Side-chain preferences of a nanobody against Methanocaldococcus jannaschii dUTPase

An isoleucine, set between tyrosines in a loop near the C-terminus, is the most distinctive residue of the site considered here. The target is deoxyuridine 5'-triphosphate nucleotidohydrolase from Methanocaldococcus jannaschii, and the binder is a nanobody of 123 residues.

The target sequence is: IIGANTSKNFFDNLEEEQIQQCGIDLRVWKIFKIEGEGVIDFSNEKRKLPNYIEIFNSEKDEHIKLDRGVYIVKVADYIKIPENVAGFAYPRSSLLRMGATLYSAVHDPGYEGRPEYLMQVFNPITIYKYARIAQIVFVECRDVKGVYEGIYKGR

The starting nanobody is: QVQLVESGGGMVQPGGSLRLSCAASGFIFSFSYMHWVRRAPGKGPEWVSTIGVDGSDTYYADSVKGRFTISRDNAKNTLYLQMNSLKPEDTALYYCAKRVPSGGGNYENRFYWGQGTQVTVSS

Folding the sequences together gives this model.
């Protein structure tokens, strides 16, 4: 694991409390409900995301009470991952002890953006604006596939 | 805005040497793998070399191994290609390239390119 003294440099505007020993705490920005049906296939030719309905925005709202259900959470932190690094996000232990969790995909080398995670709530929880809900850790990647493959395609 | 500006090309005789440079701006250079690609007359692009973020990992096409050396200076945001023992077959327009950042979802294998610098190896 790449320690937080190095990985803090993958972010622009961290608060001190976000910088932990091995990882960086991530702040909630927006929360959505899922509406409609998603489609997933092998080739991504038929891939469709469902609609997201914004139910919370840290720029507008102080807090929200979430009942049991599933939600999409978008974090406020903008991440720029080096091309030799991957990221893995986990729920904060406090979130887990309150009866909620987060699920993330792998954050690929070279990723830039504000990640979105699936949140599952089993027991009602109140979330305040910019709450620290997850921690991301980073690991060095060796022999990343396709670094130079296909460089001449699409030219 | 990402900008890549190649320089150092020219005309040389077989067996000669050239050093290419690429000035980079508009992104965090030290976070990116960097690449050299060449396009010979009438041919498609050919990958030449790749260097990792800190310069310790280097990769070469078989056609240039032992003759070309890729390097980088992260303090100057500059990529280099030292070309020795040049052959007529090395005649090409040489490009510096960088992968377009992933925004999530699928791996995308798209690249930003410079305008290139011409290398001509002729007796």
């Amino acid at each position: 694991i790449i320690g937080a003294n190095t990985s803090k440099n993958f972010f622009d505007n961290l608060e001190e409390e976000q910088i932990q020993q091995c990882g960086i705490d991530l702040r909630v920005w927006k929360i959505f409900k899922i509406e409609g049906e998603g489609v997933i296939d092998f080739s991504n030719e038929k891939r469709k995301l469902p609609n997201y309905i914004e139910i919370f925005n840290s720029e507008k709202d102080e807090h929200i009470k979430l009942d049991r259900g599933v939600y999409i959470v978008k974090v406020a932190d903008y991440i720029k991952i080096p091309e030799n690094v991957a990221g893995f996000a986990y729920p904060r232990s406090s979130l887990l002890r309150m009866g909620a969790t987060l699920y993330s995909a792998v954050h690929d080398p070279g990723y830039e953006g504000r990640p979105e995670y699936l949140m599952q709530v089993f027991n009602p929880i109140t979330i305040y604006k910019y709450a620290r809900i997850a921690q991301i850790v980073f690991v060095e990647c060796r022999d990343v596939k396709g670094v130079y493959e296909g460089i001449y395609k699409g030219r | 805005q990402v900008q890549l500006v190649e320089s150092g090309g020219g005309m040389v005789q077989p067996g000669g040497s050239l050093r290419l440079s690429c000035a980079a701006s508009g992104f965090i250079f030290s976070f990116s793998y960097m690449h050299w690609v060449r396009r010979a007359p009438g041919k498609g692009p050919e990958w030449v070399s790749t260097i990792g973020v800190d310069g310790s990992d280097t990769y070469y096409a078989d056609s240039v191994k032992g003759r070309f050396t890729i390097s980088r200076d992260n303090a100057k945001n500059t990529l280099y290609l030292q070309m020795n023992s040049l052959k007529p077959e090395d005649t090409a327009l040489y490009y510096c390239a960088k992968r377009v950042p992933s925004g999530g979802g699928n791996y995308e294998n798209r690249f930003y390119w410079g305008q290139g610098t011409q290398v001509t190896v002729s007796s």

All structures and changes in binding described here are computational predictions, untested by measurement. Numbering is sequential along each chain and follows no antibody scheme. Each mutant is made from, and compared with, the best design so far, called the template.

At the start, binder F31 and Y33 in CDR1 and V53 in CDR2 meet the target around P82, E83 and N84. Binder H35, V37, W47 and F111 surround the target isoleucine, I151, while CDR3 runs along the strand bearing target G110 and E112.

The first mutant, S102→M, replaces a CDR3 serine whose backbone pairs with those of target G110 and E112. It is computed to be favorable and becomes the template. Methionine keeps only the E112 pairing, while binder W47 gains a hydrogen bond to target Y152 and binder E108 a salt bridge to target K153. The benefit may therefore be indirect.

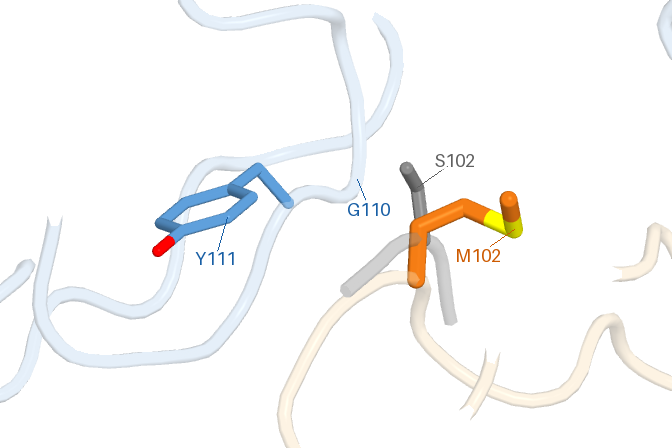
S102→M beside target G110 and Y111, with the old side chain in gray, the new one in orange and target residues in blue. Throughout, dashed lines are the polar contacts of just the one model drawn; some don't hold up in repeat predictions, and the text doesn't count them.

In S32→Y/M102→K, a CDR1 serine that grazes target E83 changes along with the methionine paired to target E112. The predicted effect is neutral, and the template stays. The tyrosine hydrogen-bonds to target E112 and the lysine restores backbone pairing with G110, but binder R99 and E108 lose their salt bridges, which may cancel the gains.

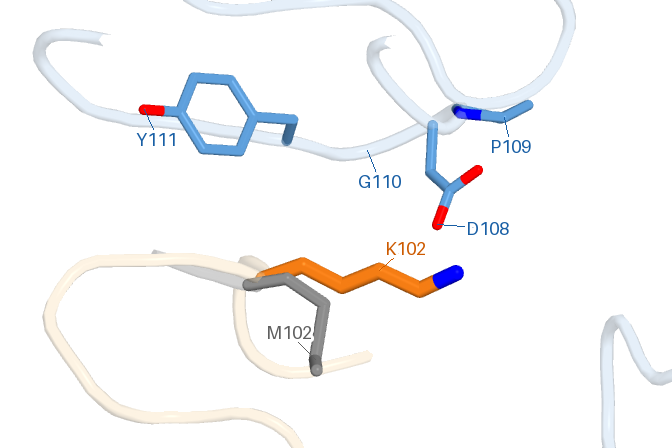
M102→K with target D108, P109, G110 and Y111.

P101→H alters a CDR3 proline resting on target E112. This mutant scores below the template. Histidine still lies against E112, and contacts elsewhere are both gained and lost, so the cause is unclear; proline's rigidity may help to shape the loop.

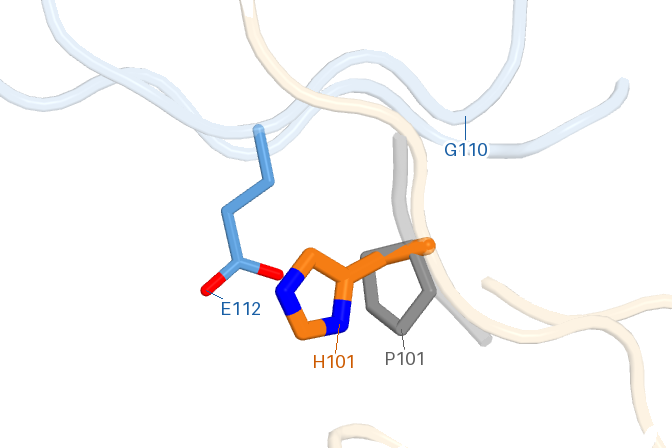
P101→H near target G110 and E112.

The CDR3 arginine replaced in R99→P forms a salt bridge with target E83 and a hydrogen bond to the backbone of target P109. The substitution is predicted to diminish binding greatly, and no reliable complex emerges. Proline can supply neither interaction and probably also distorts the base of the loop.

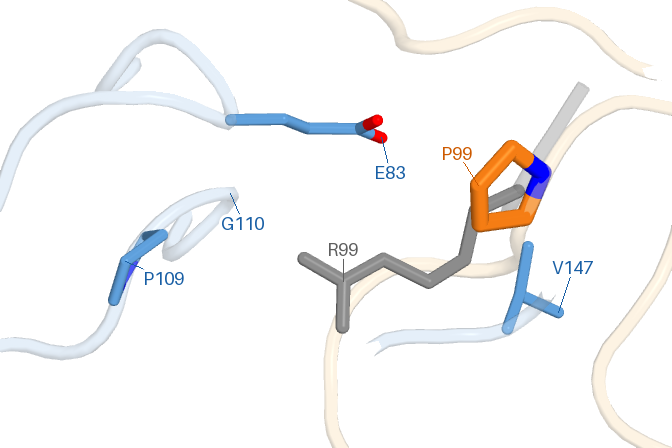
R99→P among target E83, P109, G110 and V147.

G104→R/F111→W combines changes to a CDR3 glycine without lasting contacts and to the phenylalanine covering target Y148, G150 and I151. It scores level with the template and is not retained. Arginine forms a salt bridge with target E116, while tryptophan preserves the packing and hydrogen-bonds to the G150 backbone. A larger aromatic ring apparently fits, although binder W47 loses its hold on target Y152.

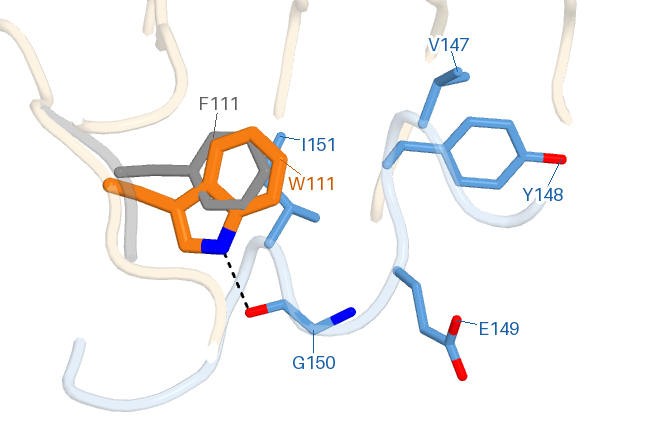
F111→W against the target loop from V147 to I151.

S32→Y/V53→N involves the serine at the edge of target E83 and the CDR2 valine lying on target N84. Here the predicted effect is negative. Tyrosine settles on E83 and asparagine hydrogen-bonds to N84, contacts that neither explain the decline nor show which substitution causes it.

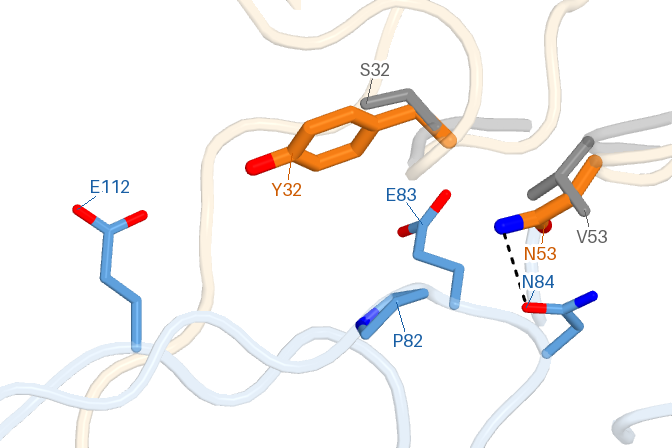
S32→Y/V53→N with target P82, E83, N84 and E112.

Two binder phenylalanines change in F31→R/F111→Y, the first seated on target F10 and P82, the second on target Y148, G150 and I151. The pair is computed to be strongly unfavorable, and the binder cannot be placed with confidence. Since position 111 has already accommodated tryptophan, a charge on the nonpolar patch beneath position 31 is the likelier cause, though the two are not separated.

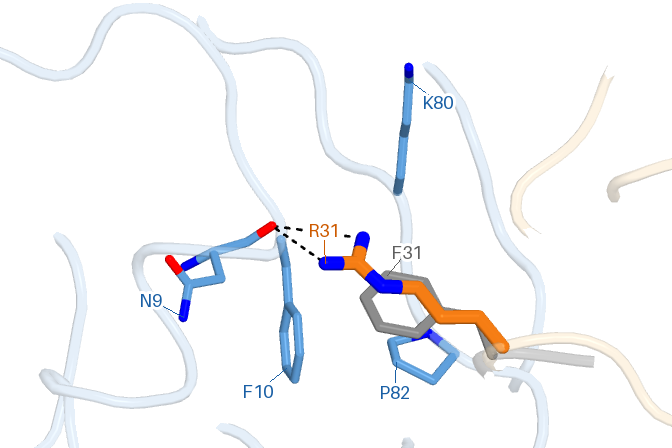
F31→R beside target N9, F10, K80 and P82.

M102→K/G104→E exchanges the methionine paired with the backbone of target E112 and the nearby unengaged glycine. The mutant scores slightly above the template, and both substitutions are carried forward. The lysine backbone pairs with target G110 and E112, and the glutamate touches target G113 and hydrogen-bonds to the R114 backbone. Together they may secure more of CDR3.

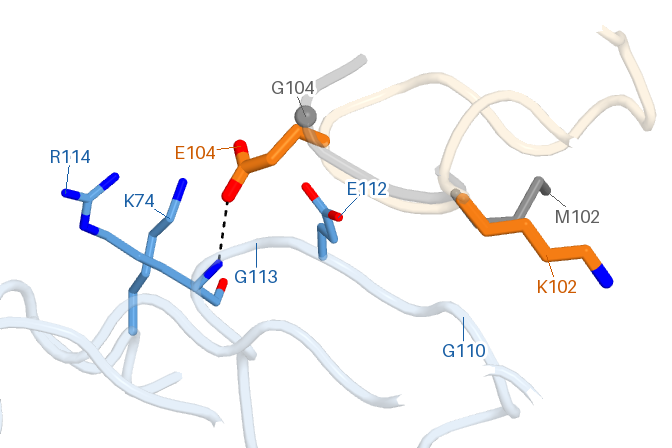
M102→K/G104→E with target K74, G110, E112, G113 and R114.

With S32→Y/V53→L, the residues replaced are again those brushing target E83 and lying on N84. Predicted binding is essentially unchanged, so the template stands. Tyrosine hydrogen-bonds to target E112 and leucine extends to P82, but binder Y33 loses contact with target N84, suggesting that packing is largely redistributed.

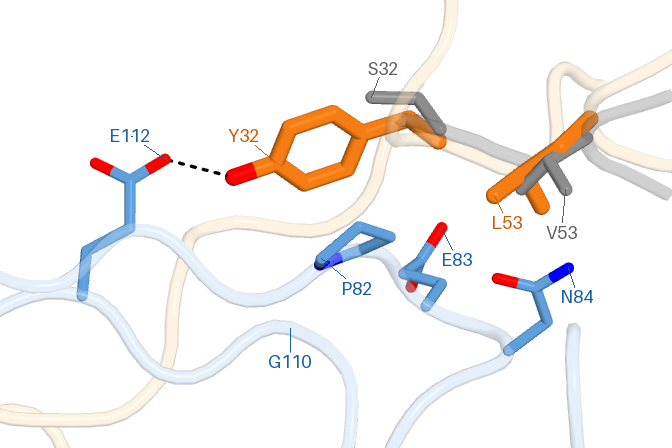
S32→Y/V53→L near target P82, E83, N84, G110 and E112.

V53→L/G103→T changes the valine on target N84 together with a CDR3 glycine that skims target Y111 and E112. The combination is computed to be neutral and is set aside. Leucine again spans P82 and N84, while threonine engages the target no more than glycine does. Loss of the salt bridge from binder R99 to target E83 may offset the added packing.

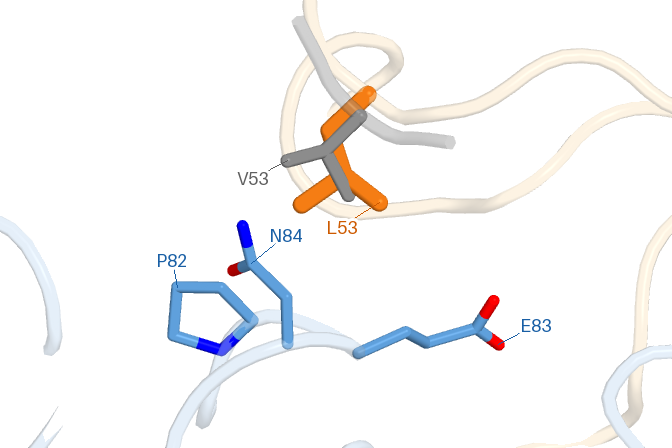
V53→L over target P82, E83 and N84.

In V53→L/G105→Y, the same valine on target N84 is replaced alongside a CDR3 glycine with no stable partner. This mutant is predicted to boost binding and becomes the template. Leucine covers target P82, E83 and N84, while tyrosine lies against target L49 and E116 and hydrogen-bonds to the latter. Binder E104 also shifts toward target Y111 and P115. The earlier neutral leucine mutants hint that the tyrosine matters more, although it is not tested alone.

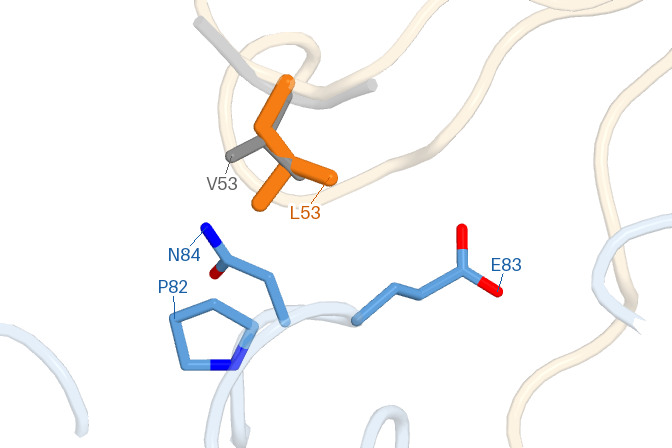
V53→L and the target loop residues P82, E83 and N84.

L53→N puts a polar amide in place of the leucine spanning target P82 to N84. The predicted effect is negligible, and leucine stays. Asparagine contacts only N84 but hydrogen-bonds to it, perhaps compensating for the lost packing. Position 53 thus appears tolerant in this template.

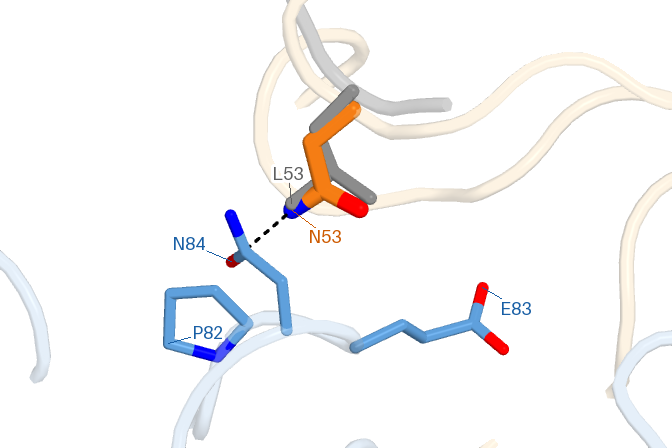
L53→N beside target P82, E83 and N84.

H35→F/F111→Q alters two binder residues that both press against target Y148 and I151. It scores far below the template. The binder shifts, and although both new side chains touch I151 and the glutamine hydrogen-bonds to the backbone of target G150 and K153, neither retains Y148. Contacts with target Y152 and the salt bridge to E83 also disappear. Polar bonds seem a poor replacement for aromatic packing here, but the bulkier residue at 35 may share responsibility.

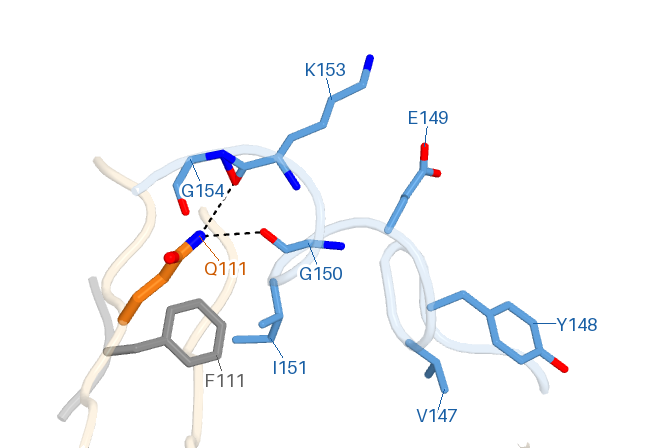
F111→Q with target V147 through I151, K153 and G154.

E104→K reverses the charge of a binder glutamate that hydrogen-bonds to target Y111, touches P115 and sits close to the similarly charged E116. The mutant scores about the same as the template, which is kept. Lysine forms a salt bridge with E116, but binder Y105 loses its contacts there, so the two neighbors may compete for one partner.

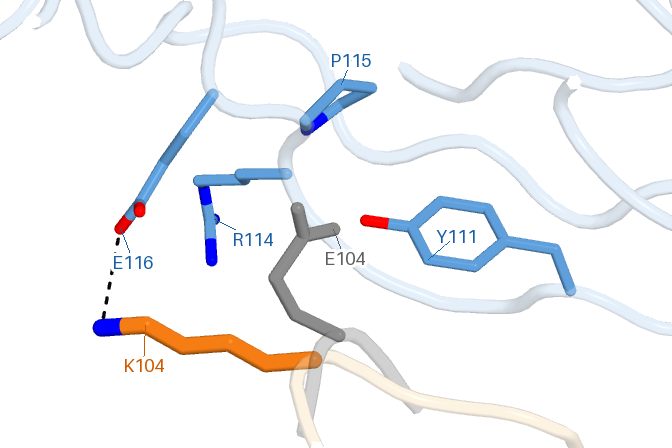
E104→K among target Y111, R114, P115 and E116.

F31→I/Y33→P replaces CDR1 aromatics that both hydrogen-bond to target E83 through their backbones, the first also lying on target F10, K80 and P82 and the second on V147. The predicted effect is strongly negative, leaving no trustworthy binding geometry. Proline lacks a backbone amide hydrogen and both rings are removed, so CDR1 probably loses hydrogen bonding and packing together.

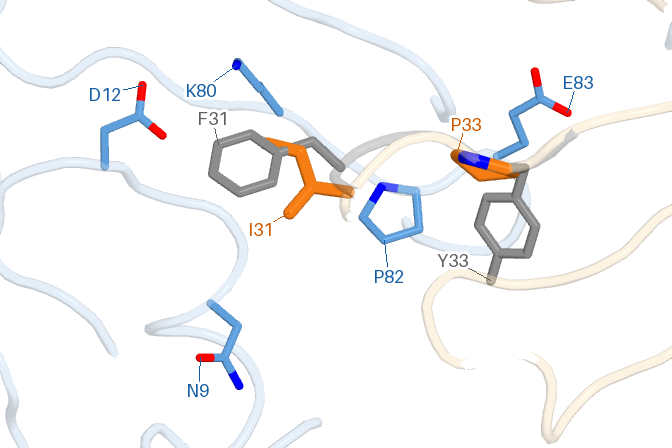
F31→I/Y33→P near target N9, D12, K80, P82 and E83, with the old binder superimposed on the new pose.

In K102→P/Y105→D, the affected residues are the lysine paired with target G110 and E112 and the tyrosine on target L49 and E116. The mutant is computed to be unfavorable. The binder adopts a different pose, with proline against target R27, A76 and Y130 and aspartate lacking a steady partner. Proline plausibly interrupts the strand pairing, and aspartate may be repelled by E116.

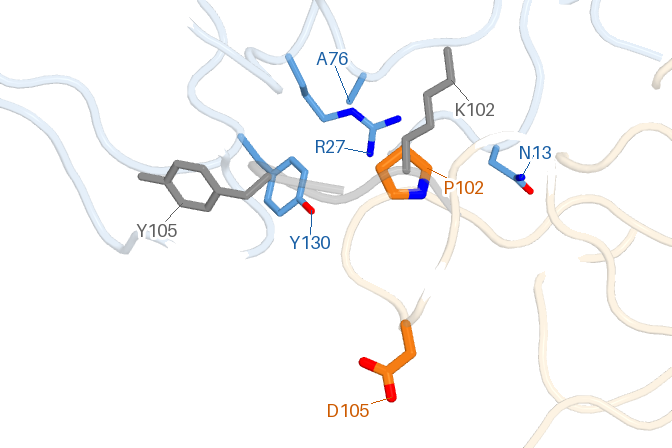
K102→P/Y105→D with target N13, R27, A76 and Y130, the old binder overlaid on the new pose.

S32→N enlarges the serine at the margin of target E83. No appreciable change in binding is predicted, and serine is retained. Asparagine makes equally little contact, consistent with a peripheral position.

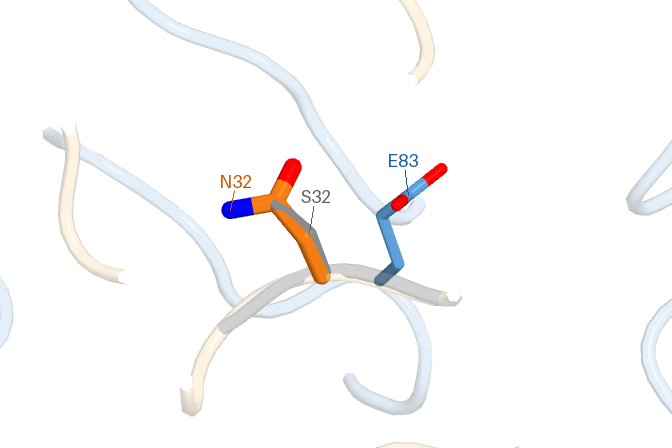
S32→N next to target E83.

S32→Y/K102→R changes that serine near target E83 and the lysine paired with target G110 and E112. The result is computed to be neutral, leaving the template in place. Tyrosine hydrogen-bonds to E112, while arginine keeps the pairing and adds a salt bridge to target D108. These polar contacts may only repay the cost of displacing water.

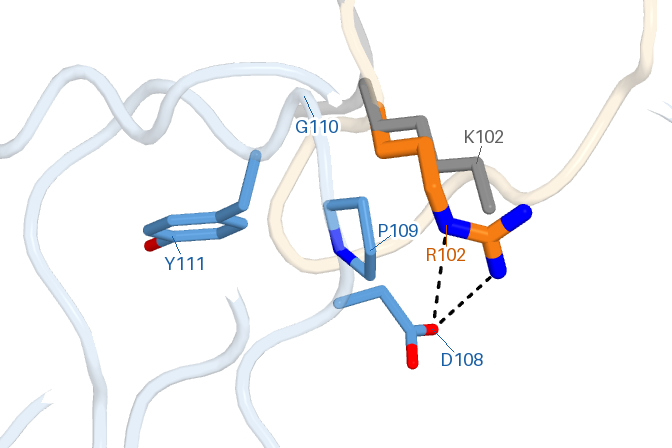
K102→R beside target D108, P109, G110 and Y111.

F31→N/K102→P substitutes the phenylalanine on target F10, K80 and P82 and the lysine alongside target G110 and E112. It is predicted to diminish binding. The binder again docks differently, with asparagine at target N13 and L14 and proline at target R27, A76 and Y130. The recurrence of these proline contacts suggests that lost strand pairing drives the move, although removing the ring may contribute.

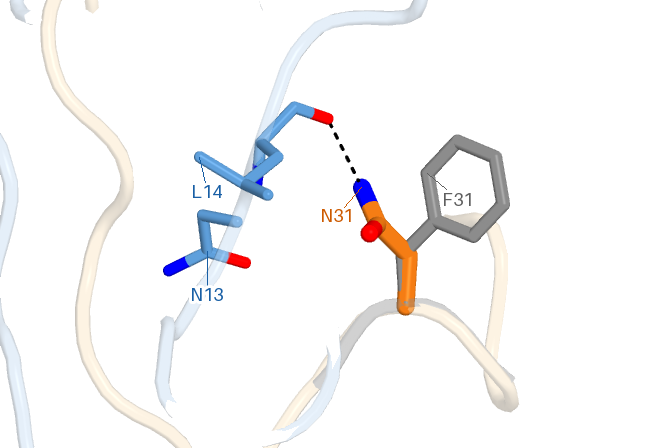
F31→N near target N13 and L14, with the old binder superimposed on the new pose.

The best design overall is the template produced by V53→L/G105→Y. It differs from the start by V53→L/S102→K/G104→E/G105→Y, scores far above it and has a confidently predicted interface.

Its sequence is: QVQLVESGGGMVQPGGSLRLSCAASGFIFSFSYMHWVRRAPGKGPEWVSTIGLDGSDTYYADSVKGRFTISRDNAKNTLYLQMNSLKPEDTALYYCAKRVPKGEYNYENRFYWGQGTQVTVSS

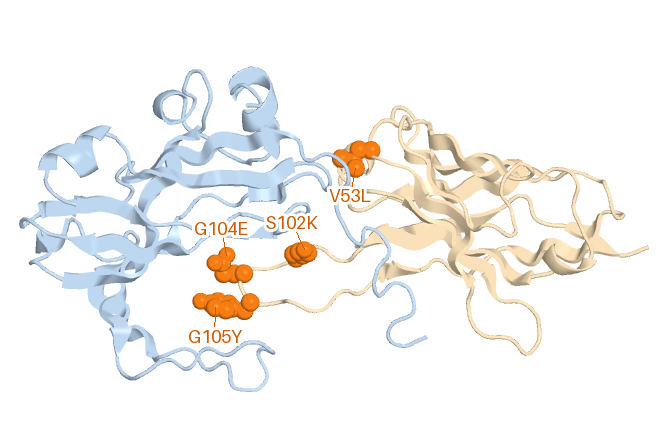
The final complex, with the target in pale blue, the binder in pale orange and side chains that differ from the start as orange spheres.

Taken together, the predictions favor a binder that holds three parts of this target. Around target P82 and E83, they favor aromatic residues at binder positions 31 and 33, with arginine at 99 to meet the acidic side chain. Around target Y148, I151 and Y152, they favor keeping binder H35 and the nonpolar framework residues V37, P45 and W47, with phenylalanine or tryptophan at 111. Along the target stretch from G110 to E116, they favor proline at binder position 101, a residue at 102 whose backbone can pair with the strand, such as lysine or arginine, and probably tyrosine at 105 to reach target L49 and E116.

Binder positions 32, 53, 103 and 104 appear more permissive, and an added hydrogen bond or salt bridge seldom brings a predicted gain by itself. The changes to avoid are histidine at 101, proline at 99 and, on the evidence of double mutants, proline at 33 or 102 and loss of the aromatic rings at 31 and 111.